# Fitting a nanobody to a YbjN domain

The site on this YbjN domain-containing protein from Geobacteraceae poses a problem of mixed chemistry. Its strands expose methionine, leucine and valine among polar residues, and the neighbouring loops carry several acids. A binder has to cover greasy surface without stranding charges away from water. All structures and binding outcomes here are computed, and none has been measured.

Target sequence: MAQNALAFEEYLKSQEISLEKNTHEDNTMYVIRDNLEEVGPVSLMALFNDSDRYVTLICYKYFAFPAEKKPAVLEMINTLNAEYTMVKYVETGNALSIQIVVPFHDNFSSEVIVDMVALIFRAMKEEHPRLLKVVQ

Starting nanobody (VHH): QVQLVESGGGLVQAGGSLRLSCAASGSDFSIVFVGWYRQAPGKQREVVATSLLPNNKKYADSVKGRFTISRDNDKNTVDLQMNNLKPEDTADYYCRALLLFDDGTLEDYWGQGTQVTVSS

The two are predicted to dock like this:
């Protein structure tokens, strides 16, 4: 298991937070579930790879849209990506993911990860009405 | 119930190519992780290629430059293109997938395998 994943677990235990954990090869994945107002249930994956140089925070394919709306959706996510410094919206298979990749060298911080999770959830809530208007 | 079904194995001469496919039956899920693994007779199973989300692909050193993993989101399949095959690539090949269901659960599945034989 990567050292940063262990540090994250220890931090969350100190905060009395438990997470679902999955390990695939040397990658460790944590799932953070929430029910966001207006958006509904979401699952955020925190992916720790064996290099210990990045953490990927992603809600994978959380917003589906009809194929005929793809051009308008692509324009909207380009706008959203220009408005956010840390957050990236990505289209895959007529659905959107929202993600942040957090790089570390030898200065891993669990608090930074938690702050970025909060940022993703806030962006999902705030931008949901704009996304709905595009696909309606 | 989801099933992973591999196809595309067979007999091929050294230097040839094969394309393996792994099809996940069902709906209401997304493929988060997929890996191709192989097991030669008398050896332990080893990882060949993995894709964690579409953009994070990794390959075993022994297959880099010869094998390519790819996803087809429309068909819900994951392929392994194997070029310039060598006798040492002879093995049973398995796919493994971690699926994210619409209710947020994650489940790990293995296929039953497909045999690849590379003759010299």
């Amino acid at each position: 298991m990567a050292q940063n994943a262990l540090a994250f677990e220890e931090y969350l235990k100190s905060q009395e937070i438990s997470l679902e954990k999955n390990t695939h090869e040397d990658n460790t994945m944590y799932v953070i579930r929430d029910n966001l107002e207006e958006v509904g249930p979401v699952s955020l994956m925190a992916l720790f790879n064996d290099s210990d140089r990045y953490v990927t925070l992603i809600c994978y394919k959380y917003f589906a849209f009809p194929a005929e709306k793809k051009p308008a959706v692509l324009e909207m996510i380009n706008t959203l990506n220009a408005e956010y410094t840390m957050v990236k919206y990505v289209e895959t298979g007529n659905a959107l993911s929202i993600q942040i990749v957090v790089p570390f060298h030898d200065n891993f911080s669990s608090e930074v990860i938690v702050d970025m999770v909060a940022l993703i959830f806030r962006a999902m809530k705030e931008e949901h009405p704009r996304l709905l208007k595009v696909v309606q | 119930q989801v099933q992973l079904v591999e196809s595309g194995g067979g007999l091929v001469q050294a230097g040839g190519s094969l394309r393996l496919s792994c099809a996940a039956s069902g709906s209401d899920f997304s493929i988060v992780f997929v890996g191709w693994y192989r097991q030669a007779p008398g050896k332990q199973r080893e990882v060949v290629a993995t894709s964690l989300l579409p953009n994070n692909k990794k390959y075993a050193d022994s297959v880099k430059g010869r094998f390519t993993i790819s996803r087809d989101n429309d068909k819900n399949t994951v392929d392994l293109q194997m070029n310039n095959l060598k006798p040492e690539d002879t093995a049973d090949y398995y796919c493994r997938a971690l699926l994210l269901f619409d209710d947020g659960t994650l489940e790990d599945y293995w296929g039953q395998g497909t045999q690849v034989t590379v003759s010299s």

Numbering runs sequentially along each chain and follows no antibody scheme. Each trial makes its substitutions in the baseline, the best binder so far, and is compared with it.

## The CDR3 loop

Q: In trial 1, is predicted binding better or worse with glycine in place of Arg96 and serine in place of Leu100?

A: Worse, most likely. In the baseline, Arg96 forms a salt bridge with the target's Glu25, and Leu100 grazes its Tyr60. The variant cannot be placed reliably. Losing the charge pair is a plausible cause, but the two substitutions cannot be separated.

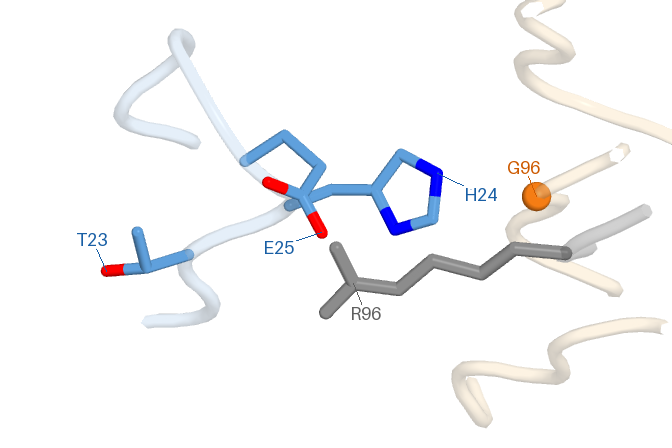
Glycine in place of Arg96 near the target's Thr23, His24 and Glu25, with the old side chain gray, the new one orange and target residues blue. The close-ups each come from a single predicted structure, whose polar contacts are dashed; the text counts only contacts that most of the models share.

Q: Does proline in place of Asp108 raise, lower or preserve predicted binding?

A: It lowers it. Asp108 hydrogen-bonds to the target's His24. Proline cannot supply that side-chain bond and also restricts the backbone, and either effect could explain why the modelled complex becomes uncertain.

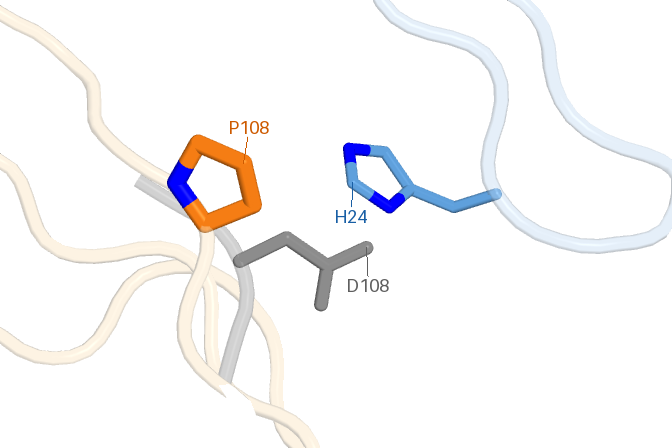
Proline in place of Asp108, beside the target's His24.

Q: Does glutamate in place of Asp103 help, hurt or prove neutral in the prediction?

A: It is neutral. Both acids only brush the target's Arg33, so an extra methylene seems to matter little. The baseline keeps aspartate.

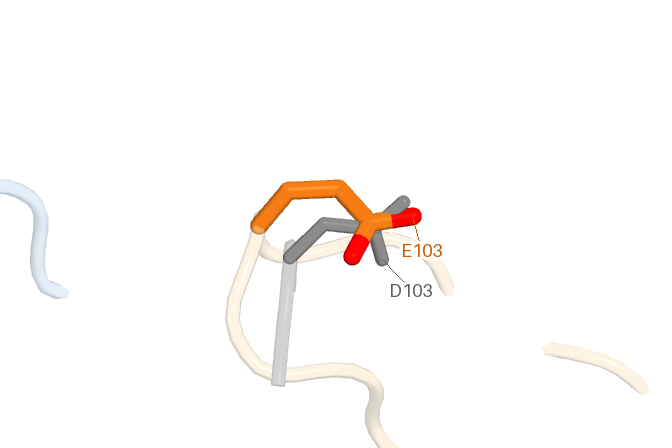
Glutamate in place of Asp103, with no target residue close enough to draw.

## CDR1 and CDR2 against the strands

Q: With glutamine in place of Phe33 and threonine in place of Leu52, is modelled binding tighter, looser or the same?

A: Looser. Phe33 rests against the target's His24, and Leu52 against its Asn27 and Leu47. Both replacements are more polar, and no dependable binding mode emerges. Lost hydrophobic packing may be responsible, at either position or both.

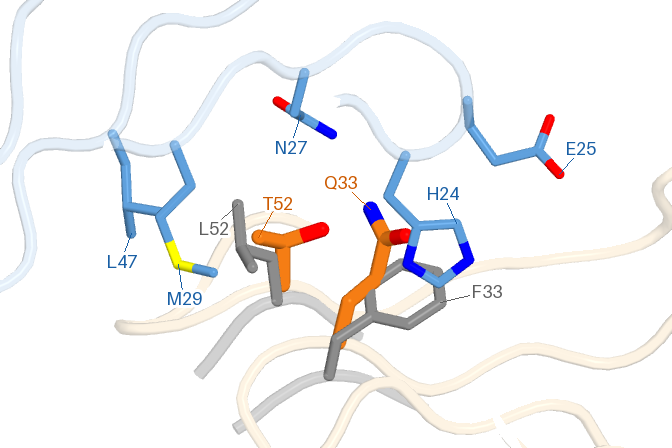
Glutamine in place of Phe33 and threonine in place of Leu52, with the target's His24, Glu25, Asn27, Met29 and Leu47.

Q: Is tyrosine in place of Phe33 predicted to be beneficial, detrimental or neutral?

A: Neutral. The ring still lies against the target's His24, so the hydroxyl appears tolerated. The binder's Arg96 and Asp108 also pack there, and its Asp103 gains a backbone hydrogen bond to the target's Arg33, without net benefit. Phenylalanine stays.

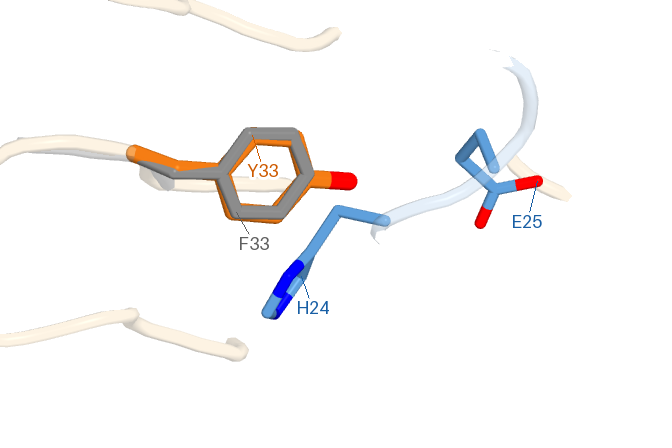
Tyrosine in place of Phe33, near the target's His24 and Glu25.

Q: Should we expect better or worse binding with tryptophan in place of Leu53?

A: Worse, most likely. Leu53 nestles against the target's Leu47, Ile58 and Tyr60. The variant has no trustworthy placement, perhaps because the indole is too bulky for that space.

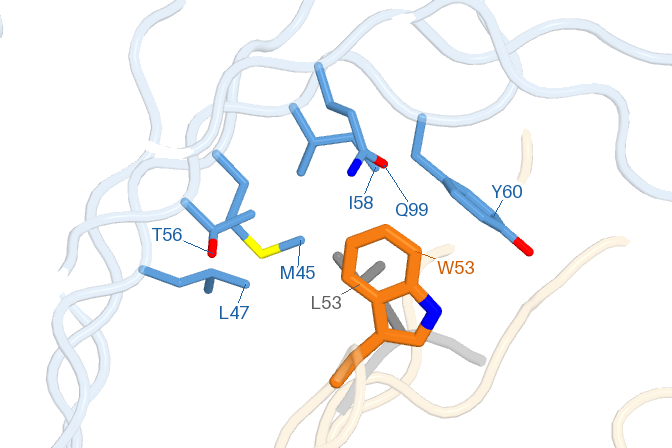
Tryptophan in place of Leu53, among target residues including Leu47, Ile58 and Tyr60.

Q: Is proline in place of Leu53 expected to raise, lower or preserve binding?

A: To preserve it. Proline keeps only the target's Leu47 as a partner. The binder's Pro54 leaves the target's Tyr60, but its Val32 moves in, which may compensate. A compact nonpolar residue seems acceptable here, though the baseline keeps leucine.

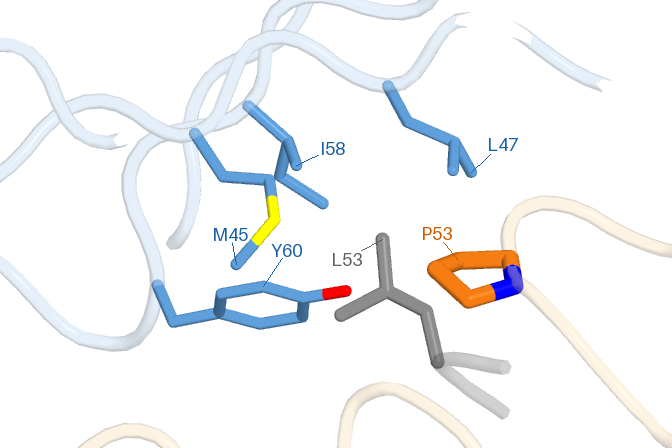
Proline in place of Leu53, with the target's Met45, Leu47, Ile58 and Tyr60.

Q: How do aspartate in place of Ser30 and isoleucine in place of Val32 rate in the prediction: helpful, harmful or neutral?

A: Neutral. Asp30 retains serine's contact with the target's Tyr60 and adds a salt bridge to its Lys61. Ile32 keeps the target's Met45 and also reaches Tyr60. The extra contacts bring no overall gain, and neither substitution is kept.

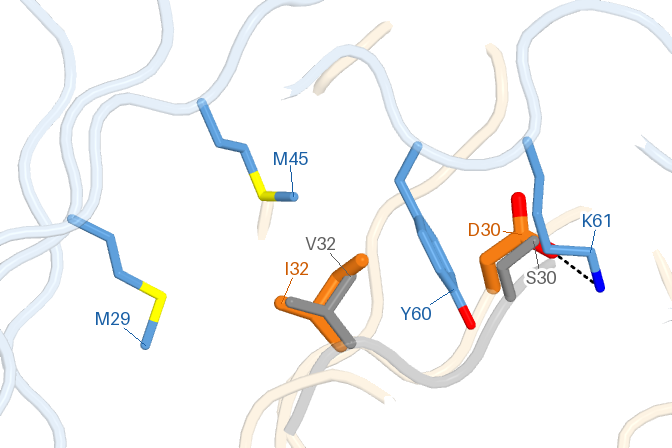
Aspartate in place of Ser30 and isoleucine in place of Val32, with the target's Met29, Met45, Tyr60 and Lys61.

## The charged borders

Q: What is the computed verdict on aspartate in place of Gly104: tighter, looser or the same binding?

A: About the same. Aspartate keeps glycine's backbone hydrogen bond to the target's Arg33, adding a salt bridge with it and a hydrogen bond to the target's Ser43. Meanwhile the binder's Leu98 loses the target's Met29. That loss, or the cost of stripping water from the acid, may cancel the gains. Glycine stays.

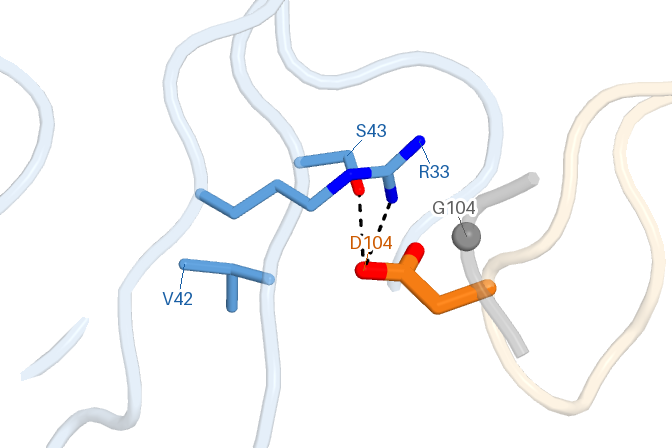
Aspartate in place of Gly104, near the target's Arg33, Val42 and Ser43.

Q: Which predicted label fits asparagine in place of Ser30 together with arginine in place of Asn56: beneficial, detrimental or neutral?

A: Beneficial, and this pair enters the baseline. Asn30 extends serine's packing on the target's Tyr60 to its Lys61. Asn56 has no steady partner, whereas Arg56 forms a salt bridge with the target's Asp52. The binder's Lys58 switches from the target's Asp50 to its Asp26. A positive charge plausibly suits these acidic loops, but neither substitution can take the credit alone.

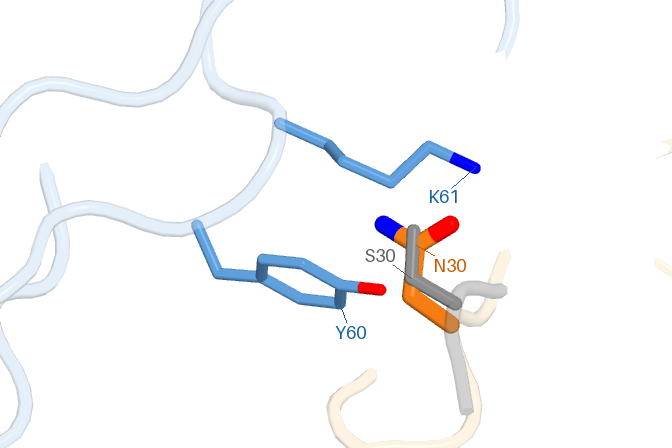
Asparagine in place of Ser30, beside the target's Tyr60 and Lys61.

Q: Does modelled binding get better or worse with arginine in place of Lys58 and isoleucine in place of Gly104?

A: Much worse, most likely. In the baseline, Lys58 pairs with the target's Asp26, and the Gly104 backbone bonds to its Arg33. The variant's position on the target is unresolved. Arginine keeps the charge, so branched isoleucine straining the loop is a tempting explanation, but it is not tested alone.

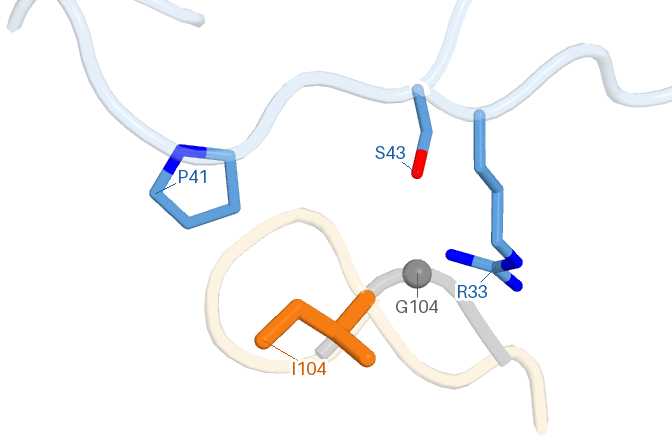
Isoleucine in place of Gly104, near the target's Arg33, Pro41 and Ser43.

Q: Does alanine in place of Lys57 raise, lower or preserve computed binding?

A: It raises it greatly, and Ala57 joins the baseline. Neither residue contacts the target steadily, so direct contacts do not explain the gain. The binder's Val32 and Leu52 now pack on the target's Met29, and Leu52 also on its Asn27, while some binder contacts with the target's Ile58, Tyr60 and Lys61 lapse. Alanine may let CDR2 settle differently.

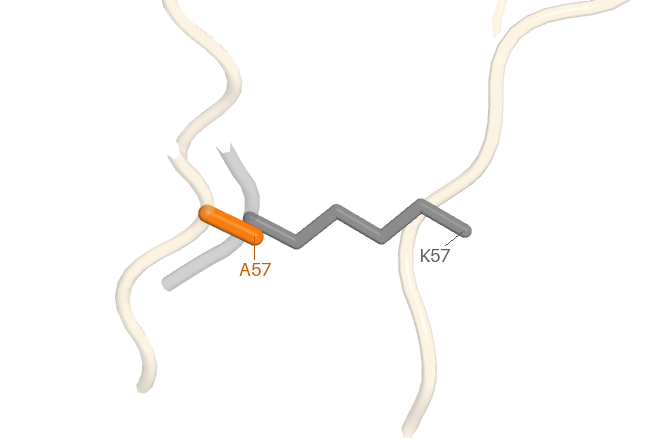
Alanine in place of Lys57, with no target residue close enough to draw.

## From the target's His24 across to Tyr60

Q: Is proline in place of Leu52 predicted to help, hurt or be neutral?

A: To hurt, badly. Leu52 now spans the target's Asn27, Met29, Leu47 and Asn49. With proline, no convincing complex is found. Its short ring probably cannot cover that patch, and it may also distort CDR2.

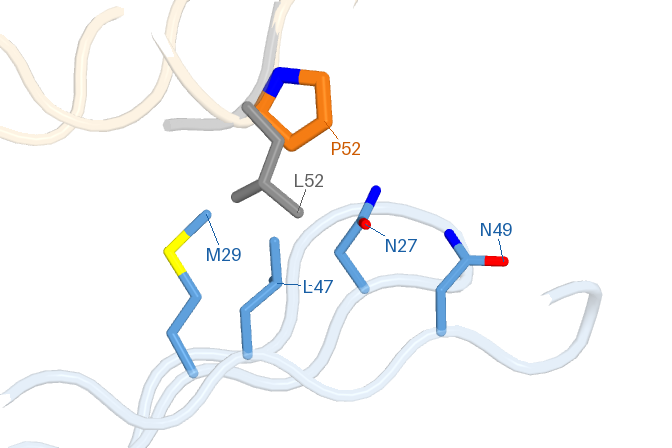
Proline in place of Leu52, facing the target's Asn27, Met29, Leu47 and Asn49.

Q: With leucine in place of Phe33 and valine in place of Asp102, is expected binding tighter, looser or the same?

A: Far looser. Phe33 packs against the target's His24 and Glu25, and Asp102 makes a backbone hydrogen bond to its Arg33. The variant's docking is uncertain. Since tyrosine is tolerated at position 33, the ring may matter, but valine could equally upset the CDR3 turn.

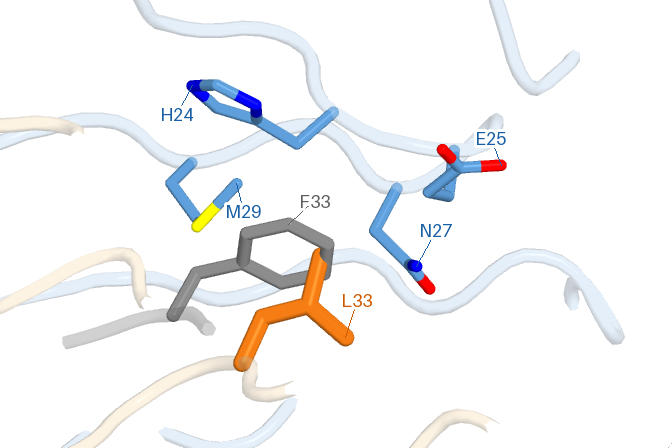
Leucine in place of Phe33, near the target's His24, Glu25, Asn27 and Met29.

Q: Are aspartate in place of Asn30 and asparagine in place of Arg56 together beneficial, detrimental or neutral in the model?

A: Strongly detrimental. Position 30 still touches the target's Tyr60. In this baseline, Arg56 packs on the target's Asn49 and pairs with its Asp50, whereas Asn56 hydrogen-bonds to its Tyr54. The lost salt bridge may contribute, but this trial cannot apportion the effect.

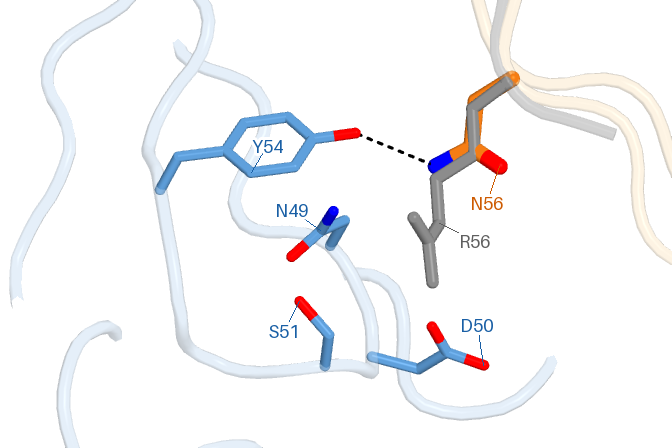
Asparagine in place of Arg56, with the target's Asn49, Asp50, Ser51 and Tyr54.

Q: Is predicted binding better or worse with only aspartate in place of Asn30?

A: Much worse, most likely, so the previous drop need not come from Arg56. Contact with the target's Tyr60 remains, but the binder's Val32, Phe33 and Leu52 lose the target's Met29, Glu25 and Asn49, respectively. New salt bridges from CDR2 do not compensate. In the earlier neutral pair, Asp30 reaches the target's Lys61. Here it does not, and an unpartnered charge may be costly.

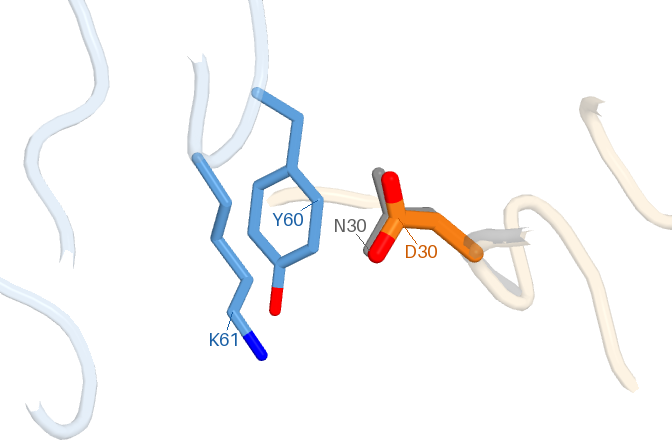
Aspartate in place of Asn30, beside the target's Tyr60 and Lys61.

Q: Does glutamine in place of Leu53 raise, lower or preserve modelled binding?

A: It lowers it sharply. Glutamine keeps leucine's packing on the target's Tyr60 and adds a backbone hydrogen bond with it. However, the binder's Val32 and Leu52 both lose the target's Met29. Given the proline and tryptophan trials, this position seems to prefer a modest nonpolar side chain.

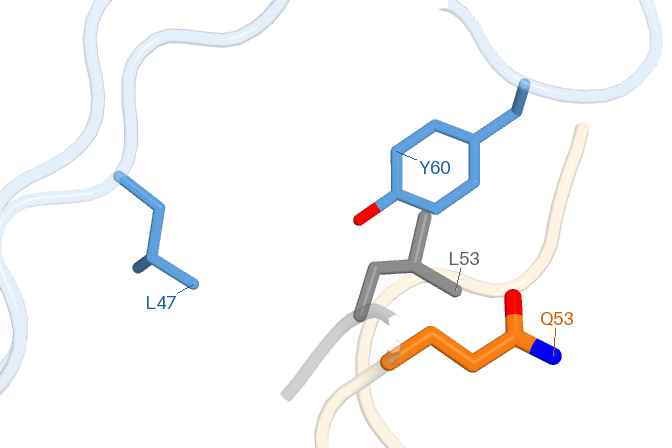
Glutamine in place of Leu53, near the target's Leu47 and Tyr60.

Q: In the prediction, does threonine in place of Leu52 help, hurt or prove neutral?

A: It hurts greatly. Of leucine's partners on the target, threonine only skims Asn27 and Met29 and misses Leu47 and Asn49. The binder's Pro54, Asp102 and Leu106 lose contacts too. As with proline, a shorter side chain apparently leaves the patch poorly covered.

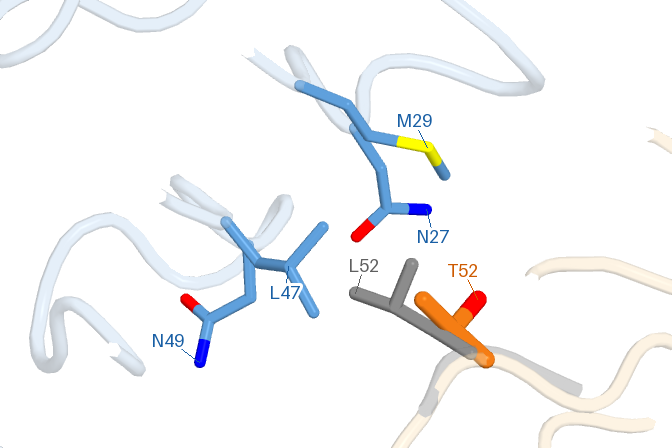
Threonine in place of Leu52, facing the target's Asn27, Met29, Leu47 and Asn49.

## The whole interface

The best design carries asparagine in place of Ser30, arginine in place of Asn56 and alanine in place of Lys57. It is predicted to bind far better than the starting nanobody, with a confidently modelled interface.

Final sequence: QVQLVESGGGLVQAGGSLRLSCAASGSDFNIVFVGWYRQAPGKQREVVATSLLPNRAKYADSVKGRFTISRDNDKNTVDLQMNNLKPEDTADYYCRALLLFDDGTLEDYWGQGTQVTVSS

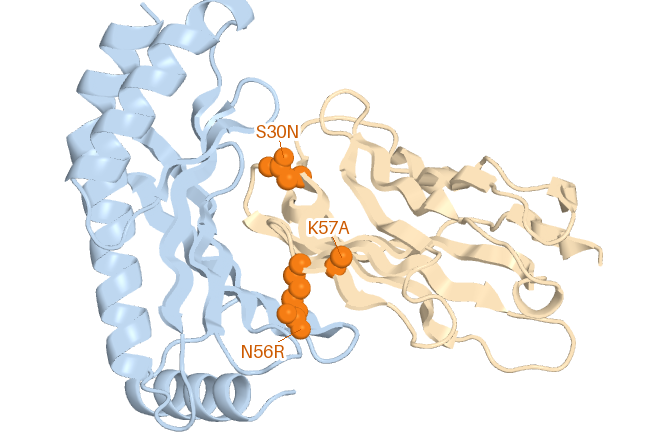
The whole final complex, with the target pale blue, the binder pale orange and the side chains that differ from the start as orange spheres.

## What this target wants

The predictions favor nonpolar cover over the target's Met29, Met45 and Leu47, supplied by the binder's Val32, Leu52, Leu98 and Leu100. Leucine at 52 has the clearest support. Position 53, beside the target's Tyr60, favors a modest nonpolar residue, and position 33 accepts either phenylalanine or tyrosine against the target's His24.

Around that core, the predictions favor keeping the binder's Asp108 bonded to the target's His24, and its CDR3 backbone bonds to the target's Arg33. The binder's Arg56 and Lys58 complement the acidic loop around the target's Asp50, though neither is tested alone. Uncharged asparagine suits binder position 30, and alanine is strongly favored over lysine at 57 despite having no steady contact.

The changes to avoid in the binder are shorter side chains at 52, tryptophan or glutamine at 53, proline at 108 and an unpartnered acid at 30. An added salt bridge or hydrogen bond does not guarantee better predicted binding, especially when packing on the target's Met29 is lost along the way.